Engineer: What surface of the target does the binder cover?

Analyst: A helical stretch, a loop and parts of the neighbouring strands on a DUF1428 domain-containing protein from Bacillaceae. The surface mixes hydrophobic side chains with polar and charged ones.

Engineer: The target sequence is: MAHLLVYLYKIKPEAKEKFLEISAKTNKKFQEYGGVTEQIFKLSPSSKNYGISLIPEKLDVKEDEELWIGLLHFQSEEHVRITMEDFDSDKEVNELLNEFVAHVAPLDHILFGEFVSEHTTIKR

The starting minibinder, 67 residues long, is: SLTESEQIDVRYNAQMKALKAKLAALEERLKHAGGAEAKEIKEQIIKVYVEEMNLWREYQREQRRAN

The two are predicted to dock like this:
């Protein structure tokens, strides 16, 4: 079953350049270890609620913060496991993530969820 | 009565709670600090952020081994 890893980041606008710089570097590692890329999007400033609750309100996003989402698509739970085992063991990745929490967003400004597709599993 | 994974969760949550308490104390001190003291407190806050990230990465590694 396909797995979707979702990260929500609350970051200050002045940290955007560093955020994107680090993300580009960690994406080289994701590509190396798993052939995947974290797709990164900024919450649109023109977002409408369409009659339901807004994400920034539920996440306590401050007036001086921006909300960003990162999406990693994996083919299976095993694909996640093998990729993250190598990624999490990489010393350069460790240094990038320490730089991230020091200068972009601390851990408590990051939310994470892993979602599983229940509809199809396609094997080749 | 706890699985290895549950034991890892309990240990992680306790250690993270301690780091969050340290962070809260530093943030309270920062409200009343200026100049060099404020700069030093901000540097200590950054060190706690790094400690939190390292703790979280170790937790992830432990959970993957346990599962």
């Amino acid at each position: 079953m396909a797995h979707l890893l979702v990260y929500l980041y609350k970051i200050k606008p002045e940290a955007k350049e560093k955020f994107l710089e680090i993300s580009a570097k960690t994406n080289k590692k994701f590509q190396e270890y798993g052939g995947v890329t974290e797709q990164i999007f900024k919450l649109s400033p023109s977002s409408k609620n369409y009659g339901i609750s807004l994400i920034p309100e539920k996440l306590d996003v401050k007036e001086d913060e921006e909300l960003w989402i990162g999406l990693l698509h994996f083919q299976s739970e095993e694909h996640v496991r093998i990729t993250m085992e190598d990624f999490d063991s990489d010393k350069e990745v460790n240094e990038l993530l320490n730089e991230f929490v020091a200068h972009v967003a601390p851990l408590d400004h990051i939310l994470f969820g892993e979602f599983v597709s229940e509809h199809t599993t396609i094997k080749r | 009565s706890l699985t290895e994974s549950e034991q890892i969760d309990v240990r992680y949550n306790a250690q993270m709670k301690a780091l969050k308490a340290k962070l809260a104390a530093l943030e309270e001190r920062l409200k009343h600090a200026g100049g060099a003291e404020a700069k030093e407190i901000k540097e200590q806050i950054i060190k706690v952020y790094v400690e939190e990230m390292n703790l979280w990465r170790e937790y992830q590694r432990e959970q993957r081994r346990a599962n």

How are its variants judged?

Analyst: Each is compared with the reference, the best design so far, and every mutation is in the binder. Structures and outcomes alike are computed, from models of the interface, rather than measured.

Engineer: Tell me if Lys20→Ile, in the first helix, compromises binding.

Analyst: Yes, predicted binding is compromised. The lysine only grazes the target's Asp108, and isoleucine makes no lasting contact. Charges attract over a distance, so even that loose pairing may be useful. Lys20 stays.

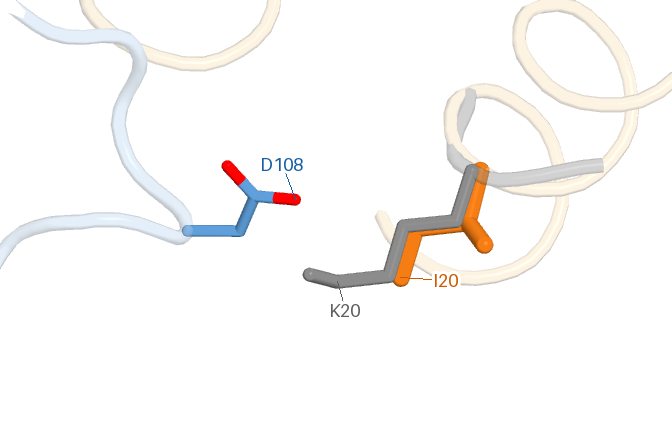
Lys20→Ile near the target's Asp108, with the old side chain gray, the new one orange and target residues blue. In every panel, a dashed line is a polar contact in that particular model; the text counts only contacts that most of the models share.

Engineer: True or false: Met53→Gly, in the second helix, strengthens binding.

Analyst: False; modelled binding gets weaker. Methionine rests against the target's Leu97 and Val101, whereas glycine scarcely reaches Leu97 and Leu107. The binder's Trp56 and Arg57 pick up contacts with target Leu97 and Val93, respectively, but Arg57 loses its salt bridge to target Asp88. Removing the side chain probably leaves a hydrophobic gap that its neighbours cannot make good.

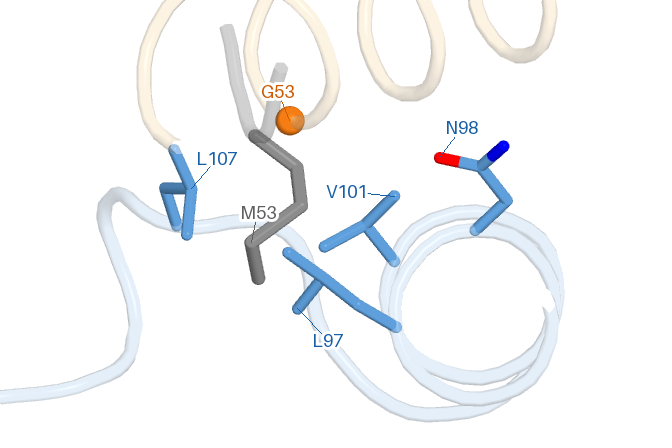
Met53→Gly with the target's Leu97, Asn98, Val101 and Leu107.

Engineer: Rate Tyr49→Ala, a turn earlier on that helix: helps, hurts, or neutral?

Analyst: It hurts, by the prediction. The tyrosine lies against the target's Val101 and Pro106, and with alanine the binder cannot be placed reliably. A broad ring presumably covers this junction of helix and loop as a methyl group cannot.

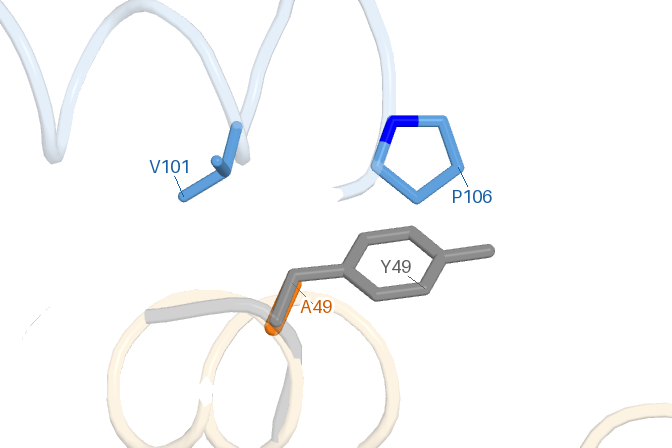
Tyr49→Ala with the target's Val101 and Pro106.

Engineer: Is Ile46→Val, another turn back, likely to gain or lose affinity?

Analyst: Likely neither; predicted affinity holds. Both side chains sit against the target's Ala102, so isoleucine's extra carbon seems dispensable. The starting design remains the reference.

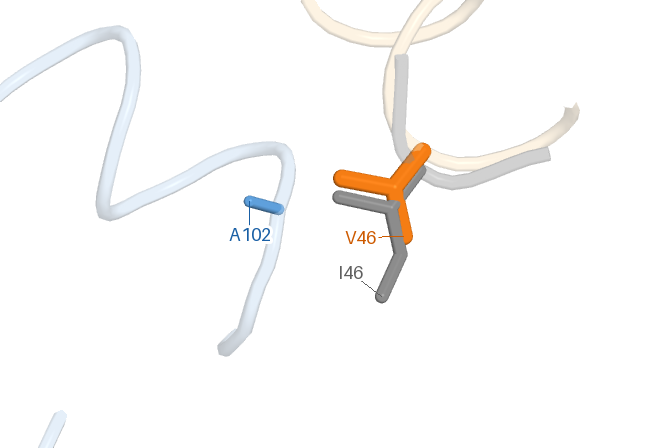
Ile46→Val beside the target's Ala102.

Engineer: Tell me if Ile46→Met together with Asn54→Tyr, both in the second helix, compromises binding.

Analyst: Yes, the pair is predicted to weaken it. Methionine keeps the contact with target Ala102 and extends to His103. Asn54 brushes the target's Asn94 and Asn98, while the tyrosine finds no stable partner. The binder's Arg64 also comes away from target Met84. Neither mutation can be blamed alone.

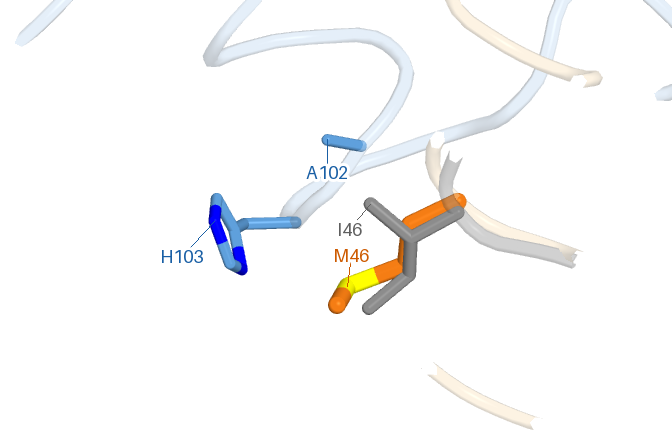
Ile46→Met with the target's Ala102 and His103.

Engineer: True or false: Ile46→Tyr alone strengthens binding.

Analyst: False; computed binding weakens. Like methionine, tyrosine reaches the target's His103 as well as Ala102, yet the added contact brings no gain. Since valine is tolerated, this position may suit a compact, branched side chain better than a long or bulky one.

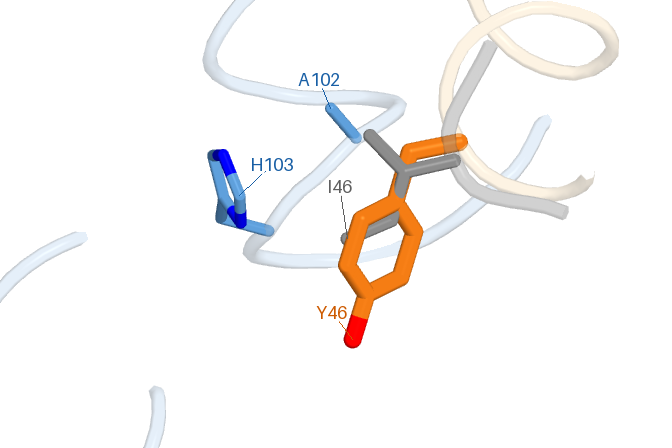
Ile46→Tyr with the target's Ala102 and His103.

Engineer: How do you rate Val50→Gln with Gln60→Met, both in the second helix?

Analyst: They help predicted binding. Val50 simply leans on the target's Asn98; glutamine keeps that contact, hydrogen-bonds to the Asn98 backbone and also meets Val101. Gln60 has no regular partner, whereas methionine settles against target Phe112, a natural match for a flexible, nonpolar chain. Either mutation or both could be responsible, and both enter the reference.

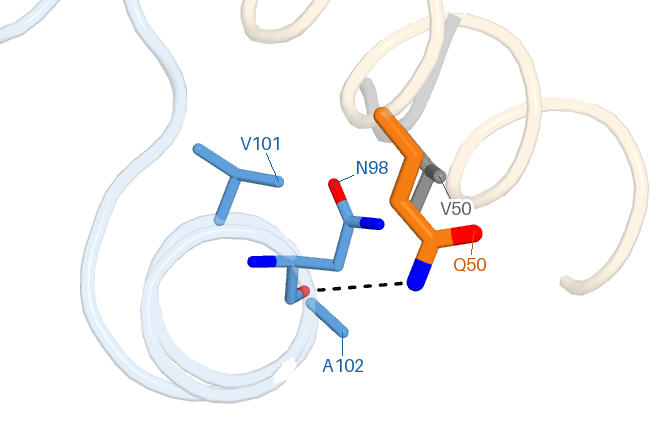
Val50→Gln with the target's Asn98, Val101 and Ala102.

Engineer: Assess whether Ala21→Glu, in the first helix, is likely to gain or lose affinity.

Analyst: It is predicted to gain affinity. Neither alanine nor glutamate touches the target consistently, so the contacts do not explain why. Glu21 is carried forward in the new reference.

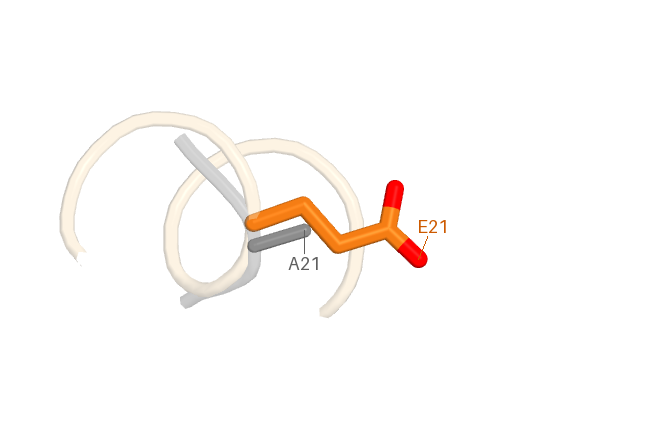
Ala21→Glu, with no target residue close enough to be drawn.

Engineer: Tell me if Arg57→Glu with Arg65→His, further along the second helix, compromises binding.

Analyst: Yes, predicted binding is severely compromised. In the reference, Arg57 forms a salt bridge with target Asp88, hydrogen-bonds to its backbone and to Asn94, and lies against Asn94 and Leu97. Arg65 pairs with target Glu85. The variant has no dependable docked position. Putting a negative charge by Asp88 and a mostly neutral histidine by Glu85 plausibly undoes both pairings, though their shares of the loss cannot be separated.

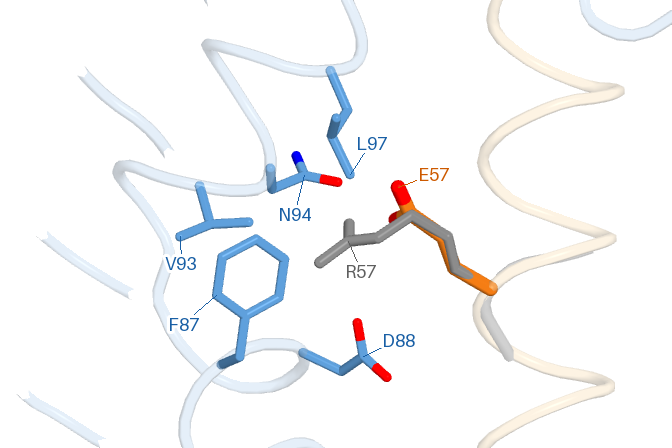
Arg57→Glu, laid onto the earlier design's pose, with the target's Phe87, Asp88, Val93, Asn94 and Leu97.

Engineer: True or false: Met53→Phe strengthens binding.

Analyst: False; binding is expected to weaken. Phenylalanine keeps methionine's contacts with target Leu97 and Val101 and adds Asn98, but the binder shifts. Its Gln50 moves onto target Ala102, its Asn54 hydrogen-bonds to Asn98, and its Arg57 presses against Asp88. In exchange, its Tyr49 and Gln50 lose their packing against target Val101, and Gln50 against Asn98 too. With glycine also unfavorable, the site seems to need bulk that can bend to fit.

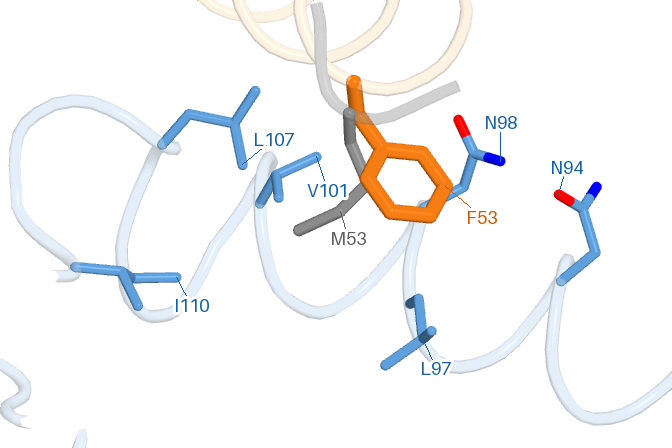
Met53→Phe with the target's Asn94, Leu97, Asn98, Val101, Leu107 and Ile110.

Engineer: Rate Arg65→Glu: helps, hurts, or neutral?

Analyst: It hurts modelled binding. The salt bridge to target Glu85 disappears, and no lasting contact replaces it. Two carboxylates would tend to repel, so charge is the likely cause. The reference keeps Arg65.

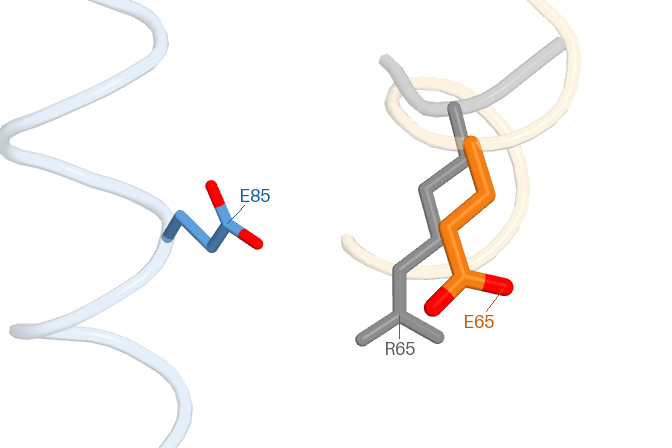
Arg65→Glu beside the target's Glu85.

Engineer: Is Asn54→Phe likely to gain or lose affinity?

Analyst: Likely to gain, according to the prediction. Asparagine skims the target's Asn94 and Asn98, and phenylalanine skims only Asn94, but the binder's Met53 now nestles against target Leu107. The benefit may therefore be indirect. The similar tyrosine appears in a poorer variant, but alongside Ile46→Met, so that is no clean comparison. Phe54 joins the reference.

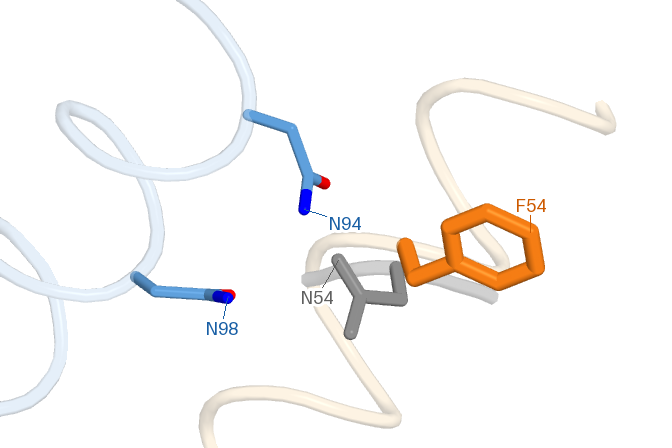
Asn54→Phe with the target's Asn94 and Asn98.

Engineer: Tell me if Phe54→Lys with Arg64→Tyr, near the end of the second helix, compromises binding.

Analyst: Yes, the predicted loss is large. Lysine gives up the light touch on target Asn94. In this reference, Arg64 lies along the target's Val80, Arg81 and Met84; tyrosine keeps Val80 and Arg81, loses Met84 and hydrogen-bonds to Glu114. The binder's Arg61 also gains a hydrogen bond to the backbone of target Asp88. New hydrogen bonds evidently guarantee nothing, and either mutation could be behind the drop.

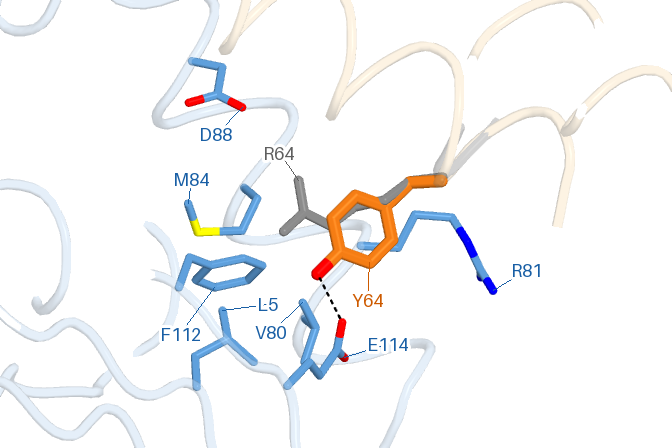
Arg64→Tyr with target residues including Val80, Arg81, Met84 and Glu114.

Engineer: True or false: Arg64→Leu alone strengthens binding.

Analyst: False; computed binding gets far weaker. Without arginine against the target's Val80, Arg81 and Met84, the binder's placement becomes uncertain. Leucine is hydrophobic but shorter and uncharged, which suggests that arginine's reach, its charge near the target's acidic residues, or both matter here.

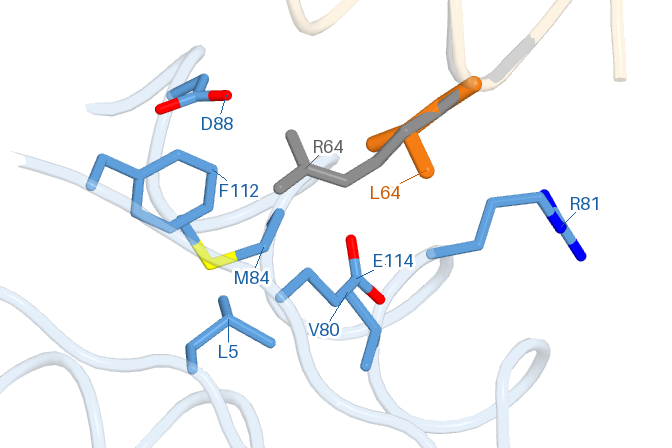
Arg64→Leu with target residues including Val80, Arg81, Met84 and Asp88.

Engineer: Rate Glu52→Gln, in the second helix: helps, hurts, or neutral?

Analyst: Neutral, as predicted binding goes. Either side chain makes only glancing contact with target Leu107, so the charge seems to matter little at this edge of the interface. The reference keeps Glu52.

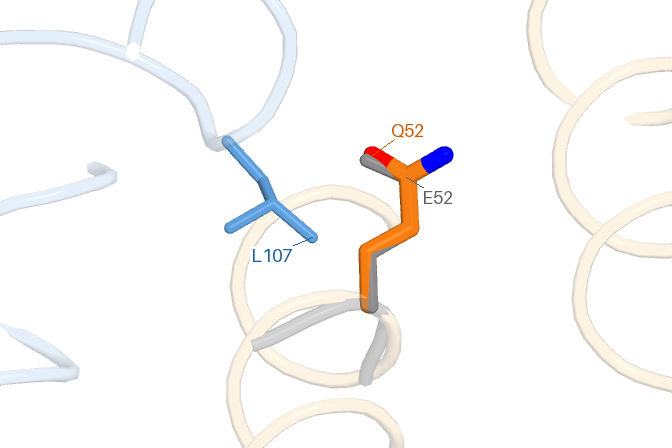
Glu52→Gln beside the target's Leu107.

Engineer: Assess whether Tyr49→Val is likely to gain or lose affinity.

Analyst: It is predicted to lose a great deal. The ring that covers target Val101 and Pro106 is gone, and no trustworthy bound arrangement emerges. Taken with the alanine variant, this suggests that a small hydrophobic side chain cannot stand in for tyrosine's length and flat surface.

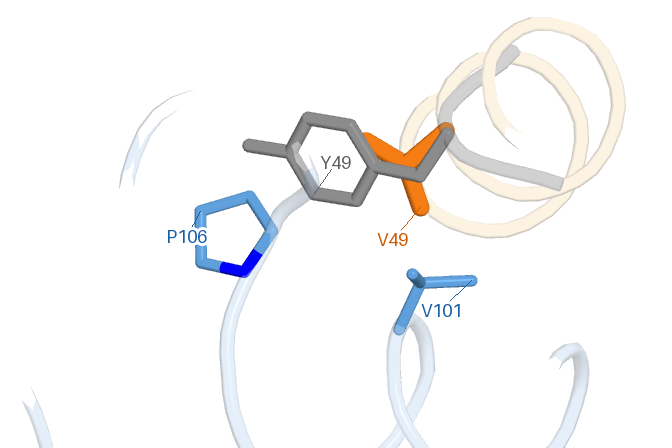
Tyr49→Val with the target's Val101 and Pro106.

Engineer: Which design comes out best overall?

Analyst: The one carrying Ala21→Glu, Val50→Gln, Asn54→Phe and Gln60→Met. Its predicted binding is far better than the starting design's, and its interface is modelled with confidence.

Its sequence is: SLTESEQIDVRYNAQMKALKEKLAALEERLKHAGGAEAKEIKEQIIKVYQEEMFLWREYMREQRRAN

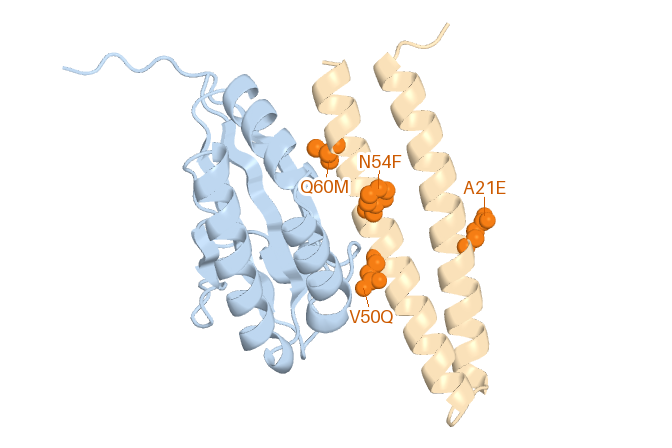
The whole final complex, with the target pale blue, the binder pale orange and the side chains that differ from the start as orange spheres.

Engineer: What does this target want from a binder?

Analyst: The predictions favor a helix that offers fitted hydrophobic side chains along one stretch and arginines along the next. In the hydrophobic stretch, that means compact isoleucine or valine at 46 against target Ala102, tyrosine at 49 over Val101 and Pro106, and flexible methionine at 53 against Val101 and Leu107. The binder's Trp56, never varied, covers target Leu107 and Phe112. Gln50 and Met60 are favored as a pair, reaching the target's Asn98 backbone and Phe112. Phe54 and Glu21 are also favored, despite little or no direct contact.

In the charged stretch, the binder's Arg57 engages target Asp88 and Asn94, its Arg61 and Arg65 pair with Glu85, and its Arg64 lies along Val80, Arg81 and Met84. The predictions argue against shrinking Tyr49, putting glycine or phenylalanine at 53, placing a bulky ring at 46, trading Arg64 for leucine, or facing the target's acidic residues with more negative charge.